Reshaping a nanobody against a DUF6895 protein

The site on this DUF6895 domain-containing protein from Lacticaseibacillus sharpeae is a largely helical patch of leucine, isoleucine, alanine and phenylalanine, edged by polar and charged groups. A binder must cover the oily middle while accommodating a rim that would otherwise meet water. Nothing was measured here: structures and outcomes alike came from computational prediction.

Target sequence: MDAYVITHSVFYMTDSGTQMITDRHLRKSIRLLLIAIIANNYLEENIDILAEAILGLCFIQPDKVEMSFIDSAIEYILSKQNLDGSFYGPKSNELRNLSEFEKKYHTTLVVLGVLNAYKRKEYSSNY

Starting nanobody: QVQLQESGGGLVQPGGSLRLSCAASGSISNYYFVGWYRQAPGKQREPVAISSRSGDTDYAEPVKGRFTISRDNAQNKVYLQMNSLKPEDTAVYYCWLARPGPLPFSWGQGTQVTVSS

In silico complex, binder last:
């Protein structure tokens, strides 16, 4: 199963983090799968699916242990930020004669989503 | 960080079984998650199985009911029992461990599984 199918399903089921997945077994299963996707893609040169998996995990109420994994992954993602603040997408895009904007657009938006979702979870956890 | 080494891969006919083993160089008892992922030639990496410290497990849909993950904290090993193998299970299989902290993941070097029809 494509990891993007999993991440996009979470985005849909939670309406981008505004609704809770109420089925406890489904929520647990999805959390485990998202952790596995993060582990699979940690330290990837392209960070697109890593960022989507983190965003998905943020939308399904990660616990304190899972937040620690998210912290580490965000540090890695930020280490890959270009000088103009953007992020490159998958290396496969380099083979498709895409413009610099097209190589960066999707991944940059996903990472911004991660940072926004992480900020909201950090406030919720601390207060 | 512990070092991980997979073993138990090889060539097997469809319908056969293999047990993959992942040996850790040190204690794994403080690792919250253990898991396996695989990568076939020309394909993206995909998760296969995960186990939490509390014993919860989950599996990718293509392997549910056929694969079983387990861990042995006393021997510092993680296992993947693979039954009813299919040609589409052909891949390099990697184990991993995860714990909270600044270096949260450890990965193995991989072991090749080939299911030949």
């Amino acid at each position: 199963m494509d990891a993007y199918v999993i991440t996009h399903s979470v985005f849909y089921m939670t309406d981008s983090g505004t609704q809770m997945i109420t089925d406890r077994h489904l929520r647990k299963s999805i959390r485990l799968l998202l952790i596995a996707i993060i582990a699979n893609n940690y330290l990837e040169e392209n960070i697109d699916i890593l960022a989507e998996a983190i965003l998905g995990l943020c939308f399904i109420q990660p616990d304190k242990v899972e937040m620690s994994f998210i912290d580490s992954a965000i540090e890695y993602i930020l280490s890959k930020q270009n000088l103009d603040g953007s992020f490159y997408g998958p290396k496969s895009n380099e083979l498709r004669n895409l413009s610099e904007f097209e190589k960066k657009y999707h991944t940059t938006l996903v990472v911004l989503g991660v940072l926004n979702a992480y900020k909201r979870k950090e406030y919720s956890s601390n207060y | 960080q512990v070092q991980l080494q997979e073993s138990g891969g090889g060539l097997v006919q469809p319908g056969g079984s293999l047990r993959l083993s992942c040996a850790a160089s040190g204690s794994i008892s403080n690792y919250y998650f253990v898991g396996w992922y695989r990568q076939a030639p020309g394909k993206q990496r995909e998760p296969v199985a995960i186990s939490s410290r509390s014993g919860d497990t989950d599996y990718a849909e293509p392997v549910k009911g056929r694969f079983t993950i387990s861990r042995d904290n006393a021997q510092n090993k993680v296992y993947l029992q693979m039954n009813s193998l299919k040609p589409e299970d052909t891949a390099v299989y990697y184990c991993w461990l995860a714990r909270p902290g600044p270096l949260p993941f450890s990965w193995g070097q991989g072991t090749q599984v080939t299911v030949s029809s």

Residues are numbered sequentially along each chain, not by an antibody scheme. Mutations were always in the nanobody, and each candidate was compared with its parent, the best design up to that point.

The first candidate was Tyr32Lys/Asp56Arg/Leu103Phe. Tyr32 in CDR1 rested on target Val65, Asp56 in CDR2 formed a salt bridge with target Lys28, and Leu103 in CDR3 had no lasting contact. The trio was predicted to bind better and became the parent. Lys32 still met Val65, Phe103 remained uninvolved, and Arg56 lay against Lys28 despite their like charges. Framework Arg45 gained packing on target Glu44. These contacts do not readily explain the gain or single out one mutation.

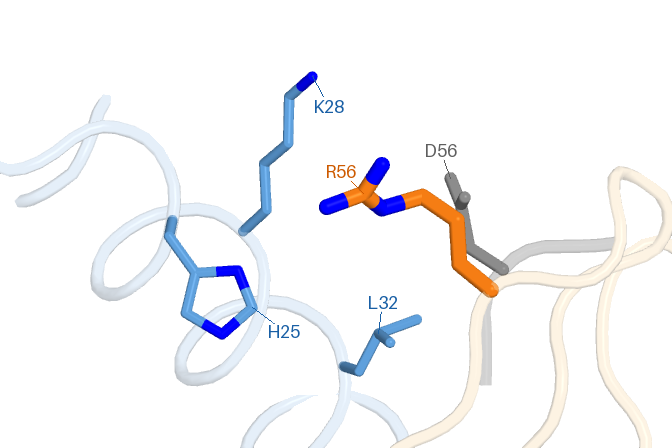
Asp56Arg near target His25, Lys28 and Leu32, with the old side chain gray, the new one orange and the target's residues blue. Here and below, any dashes link polar atoms that lie close in one sampled model; the text counts only contacts that most of the models share.

Phe33Met/Arg56Lys/Asp58Pro altered CDR1 and CDR2 together. Phe33 lay across target Leu32, Ile35 and Phe69, Arg56 adjoined Lys28, and Asp58 hydrogen-bonded to Ser29 while touching Leu32. The calculation strongly disfavored this candidate and found no reliable placement for it. Losing the aromatic ring or forcing proline into the backbone could each have been responsible.

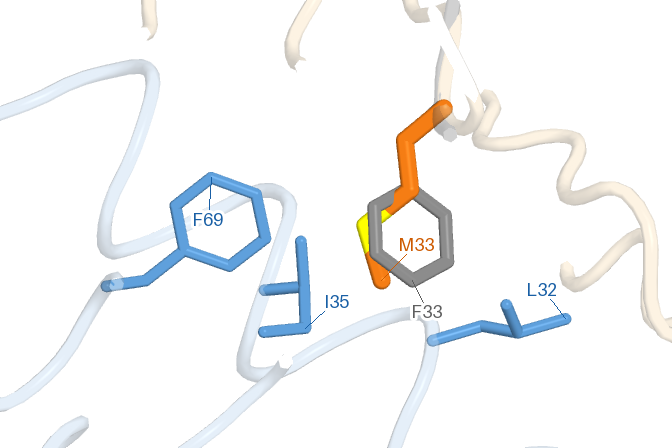
Phe33Met, overlaid on the parent's pose, with target Leu32, Ile35 and Phe69.

In Ile50Phe/Arg56Asp, the CDR2 residues replaced were an isoleucine nestled against target Leu32, Ile35 and Ala36 and the arginine beside Lys28. Predicted binding was much weaker, with no dependable pose. Aspartate had already occupied position 56 in the starting design, so suspicion fell on fitting a bulky ring at 50, though this was not tested alone.

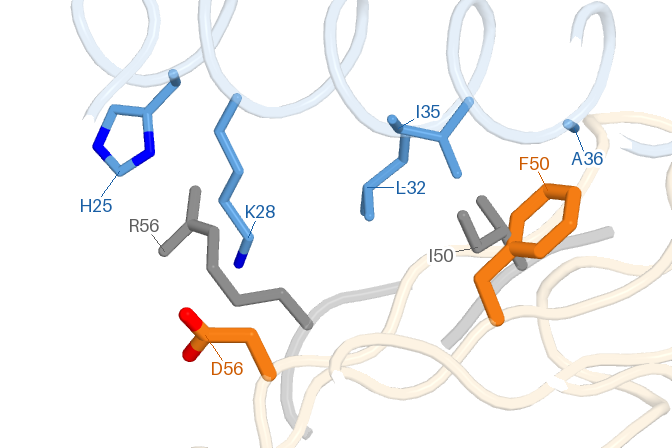
Ile50Phe/Arg56Asp with target Lys28, Leu32, Ile35 and Ala36.

Ser52Met/Asp58Tyr enlarged two CDR2 side chains. Ser52 made no persistent contact, whereas Asp58 met target Ser29 and Leu32. The pair was predicted to bind far worse. Its position on the target was uncertain, leaving no contacts from which to apportion the loss.

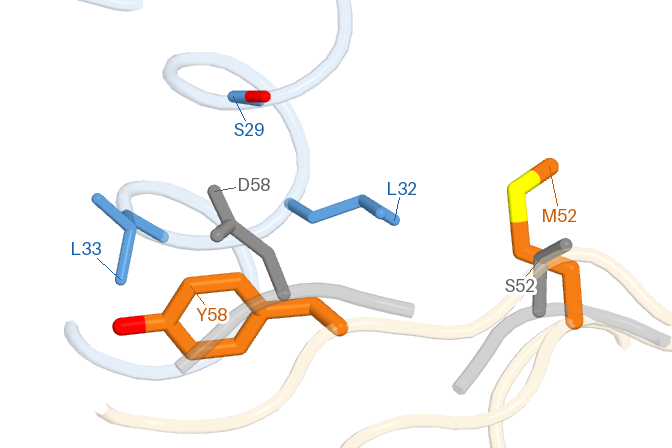
Ser52Met/Asp58Tyr near target Ser29, Leu32 and Leu33.

Phe105Ala removed a CDR3 ring that sat among target Ile38, Ala39, Tyr42 and Phe69. This was predicted to weaken binding greatly, and no convincing complex emerged. A methyl group presumably left that hydrophobic hollow unfilled.

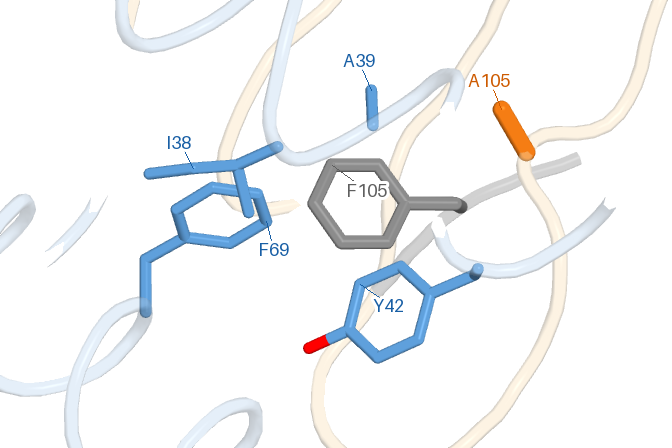
Phe105Ala amid target Ile38, Ala39, Tyr42 and Phe69.

Thr57Ile/Asp58Tyr changed a CDR2 threonine that only grazed target Leu32 and the aspartate bonded to Ser29. The calculation favored it, and it became the parent. Ile57 remained peripheral, but Tyr58 exchanged the hydrogen bond for packing across Leu32 and Leu33, a plausible fit for an aromatic ring. In the framework, Tyr37 gained a hydrogen bond to the backbone of target Ala36 and Pro47 reached Leu33, while Arg45 lost its links to Glu44 and the Asn40 backbone. Tyr58 had also been in the Ser52Met candidate, so either Met52 had been harmful or Tyr58 needed Ile57.

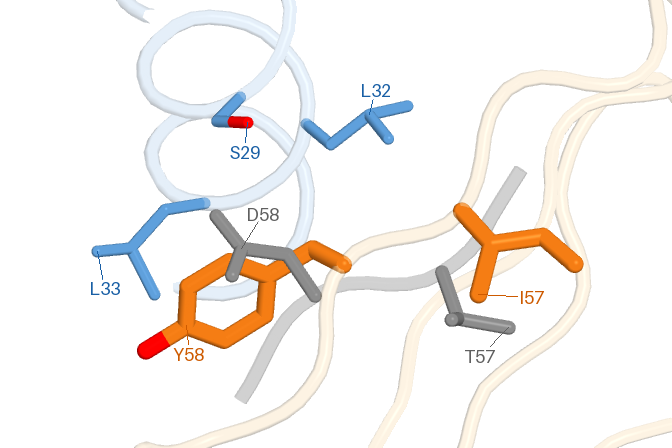
Thr57Ile/Asp58Tyr near target Ser29, Leu32 and Leu33.

Phe33Tyr/Ala98Leu came next. Phe33 covered target Leu32, Ile35 and Phe69, and Ala98 in CDR3 also touched Phe69. The candidate was predicted to bind much more weakly. Leu98 stayed on Phe69, but Tyr33 left it and hydrogen-bonded to target Glu66. Lys32 gained salt bridges to target Asp63 and Glu66, while Tyr37 lost its hold on Ala36 and Asn40. The added polar contacts evidently did not make up for the shifted packing.

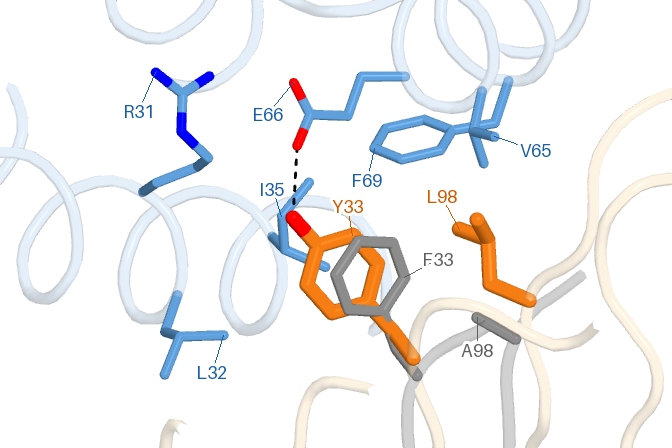
Phe33Tyr/Ala98Leu with target Leu32, Ile35, Val65, Glu66 and Phe69.

Ile50Val/Ser52Asn/Gly101Asp spanned CDR2 and CDR3. Ile50 contacted target Leu32 and Ala36, Ser52 brushed Leu32, and the Gly101 backbone hydrogen-bonded to Ser72. Binding was predicted to be worse. The shorter Val50 no longer reached Ala36, Asn52 stayed marginal, and Asp101 lost the hydrogen bond. Either loss may have mattered.

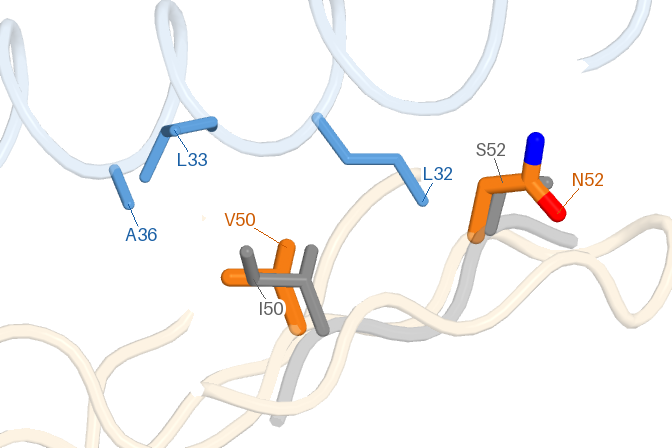
Ile50Val/Ser52Asn near target Leu32, Leu33 and Ala36.

Pro100Gly replaced a CDR3 proline that leaned on target Ser68. It was strongly disfavored by the calculation. Gly100 only skimmed Ser68 and Ser72, and the likely cost was both lost packing and a floppier loop, since proline restrains the backbone and glycine frees it.

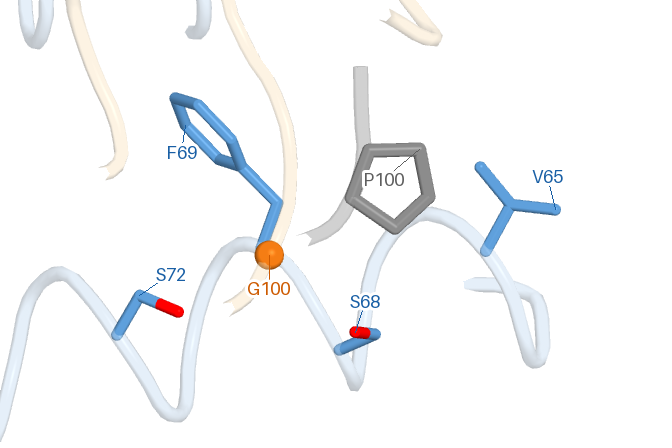
Pro100Gly with target Val65, Ser68, Phe69 and Ser72.

Phe33Tyr was then tried alone, adding a hydroxyl to the ring on target Leu32, Ile35 and Phe69. It was predicted to bind more tightly and was carried forward. Tyr33 kept the same partners, framework Glu46 gained a hydrogen bond to the backbone of target Met1, and Gly101 lost its bond to Ser72. No hydroxyl contact accounted for the gain. The result did implicate Leu98 in the earlier double mutation, perhaps through crowding at Phe69.

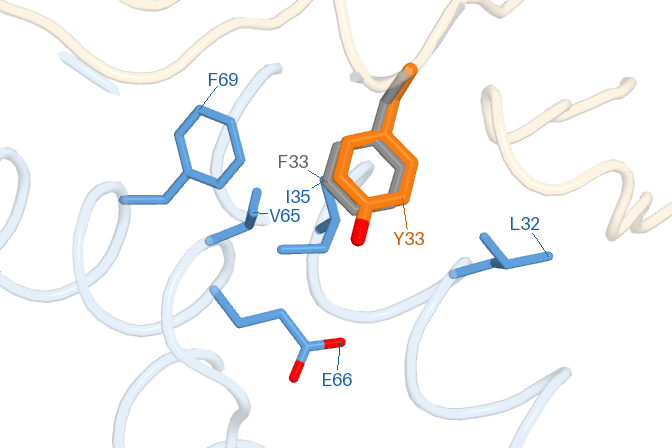
Phe33Tyr with target Leu32, Ile35, Val65, Glu66 and Phe69.

Ile57Thr/Phe105Val restored the original threonine where isoleucine just reached target Leu32, and shrank the side chain lying among Ile38, Ala39, Tyr42 and Phe69. Predicted binding fell sharply, and the nanobody could not be placed with confidence. Given the result with alanine, too small a residue at 105 was the likelier cause.

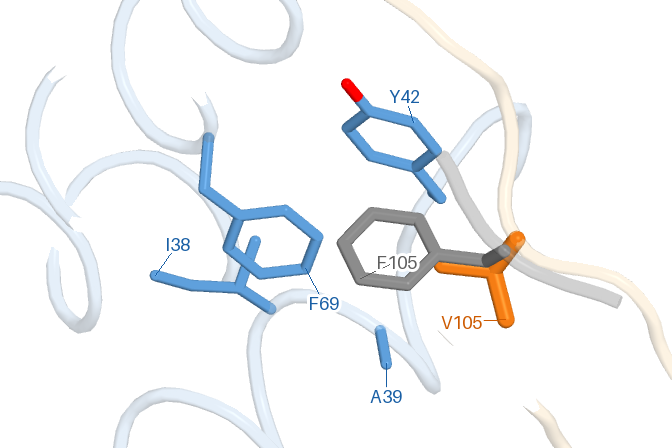
Phe105Val amid target Ile38, Ala39, Tyr42 and Phe69.

Tyr33Gln put a flexible amide in place of the ring over target Leu32, Ile35 and Phe69. It was predicted to bind far worse and yielded no trustworthy pose. Glutamine can hydrogen-bond, but probably could not supply the broad nonpolar face shared by tyrosine and phenylalanine.

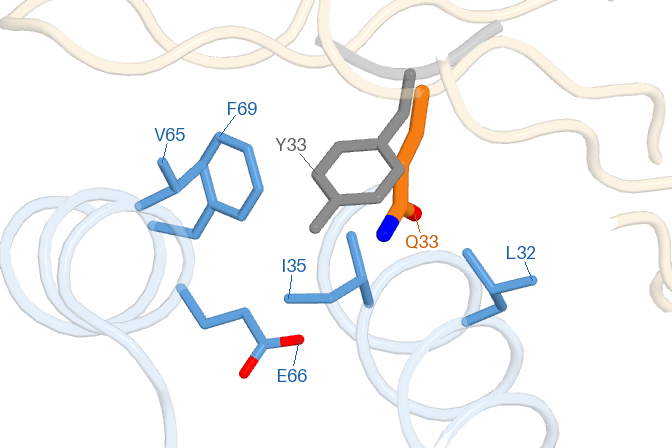
Tyr33Gln with target Leu32, Ile35, Val65, Glu66 and Phe69.

Tyr58Val exchanged the ring covering target Leu32 and Leu33 for a small branched group. The mutation was predicted to weaken binding substantially. Val58 touched both leucines and Ser29, but the binder's Pro47 and Ile50 lost Leu33, and Pro100 moved from Ser68 to Val65. Hydrophobicity alone seemed insufficient, and the larger ring may have helped seat its neighbors.

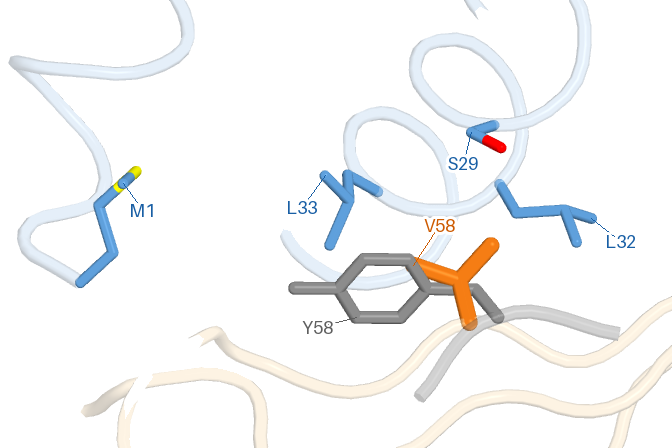
Tyr58Val with target Ser29, Leu32 and Leu33.

Lys32Arg/Ala98Arg placed arginines where lysine met target Val65 and alanine met Phe69. The calculation heavily disfavored the pair, giving no well-defined complex. The change at 32 conserved charge, so Arg98 was the stronger suspect, consistent with limited room there.

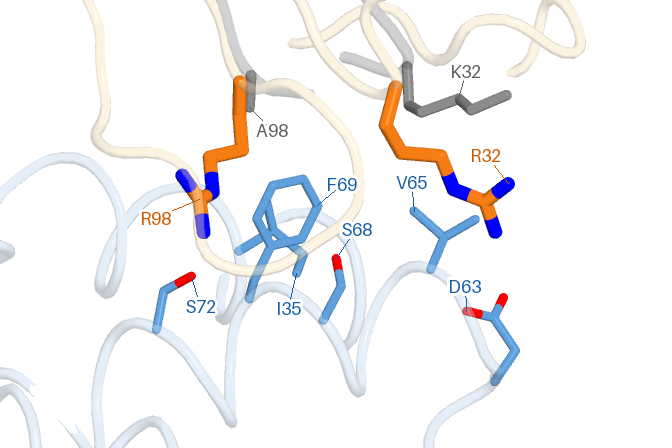
Lys32Arg/Ala98Arg, overlaid on the parent's pose, with target Asp63, Val65, Ser68 and Phe69.

Pro104Gly concerned a CDR3 proline set against the rings of target Tyr42 and Phe69. The candidate was predicted to bind much more weakly. Gly104 kept no stable contact, suggesting that proline had provided both a nonpolar surface and a useful loop shape.

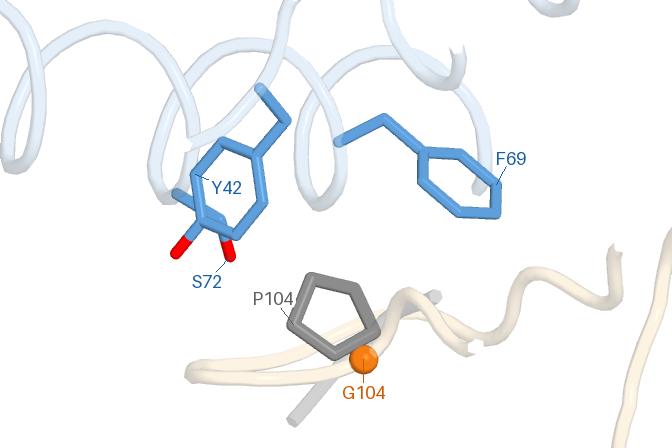
Pro104Gly with target Tyr42, Phe69 and Ser72.

Phe105Tyr added a hydroxyl to the ring surrounded by target Ile38, Ala39, Tyr42 and Phe69. Binding was predicted to be far worse, and no credible pose was found. Unlike the surroundings of position 33, this hollow may have lacked room or a polar partner for the extra group.

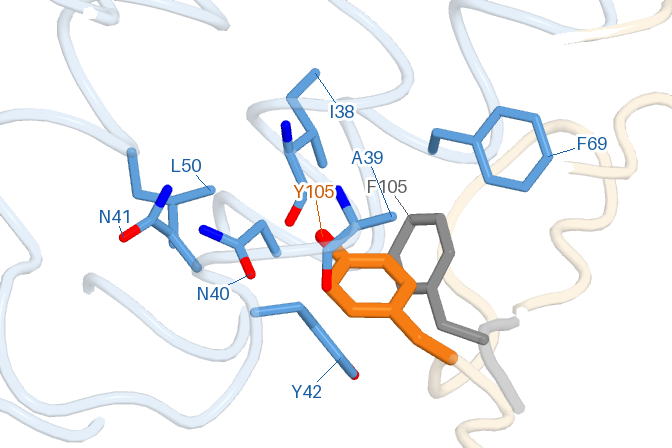
Phe105Tyr, overlaid on the parent's pose, with target Ile38, Ala39, Tyr42 and Phe69.

The best design overall carried Tyr32Lys/Phe33Tyr/Asp56Arg/Thr57Ile/Asp58Tyr/Leu103Phe. It was predicted to bind far better than the starting nanobody, with a confidently modelled interface.

Final nanobody: QVQLQESGGGLVQPGGSLRLSCAASGSISNYKYVGWYRQAPGKQREPVAISSRSGRIYYAEPVKGRFTISRDNAQNKVYLQMNSLKPEDTAVYYCWLARPGPFPFSWGQGTQVTVSS

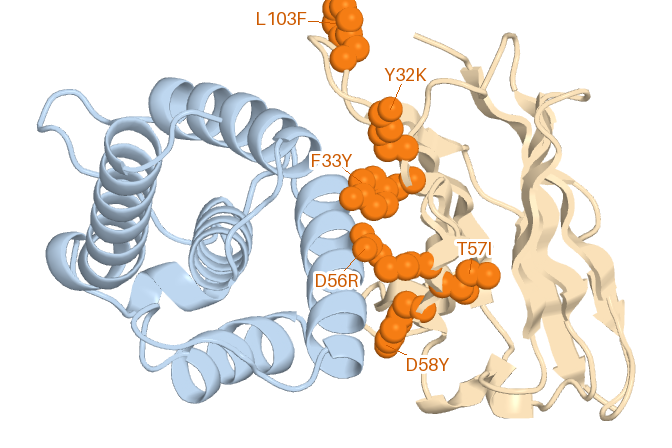
The final complex, with the target pale blue, the binder pale orange and side chains differing from the start as orange spheres.

Taken together, the predictions favored closely fitted aromatic cover for this target's hydrophobic patch. They preferred binder Phe105 among target Ile38, Ala39, Tyr42 and Phe69, a ring at 33, ideally tyrosine, over Leu32, Ile35 and Phe69, and Tyr58, alongside Ile57, over Leu32 and Leu33. Prolines were favored at 100 and 104, against target Ser68 and the Tyr42–Phe69 pair. Ile50 and the small Ala98 also seemed worth keeping, although neither was changed alone. The binder's Tyr37, Trp96 and Trp107 completed the contact around target Ala36 and Ala39 but were never varied.

The calculations argued against shrinking the aromatic residues, adding a hydroxyl at 105, replacing those prolines with glycine and, less directly, adding bulk at 50 or 98. Salt bridges at the rim were a poor guide to predicted binding, which generally depended more on preserving the nonpolar fit at the center.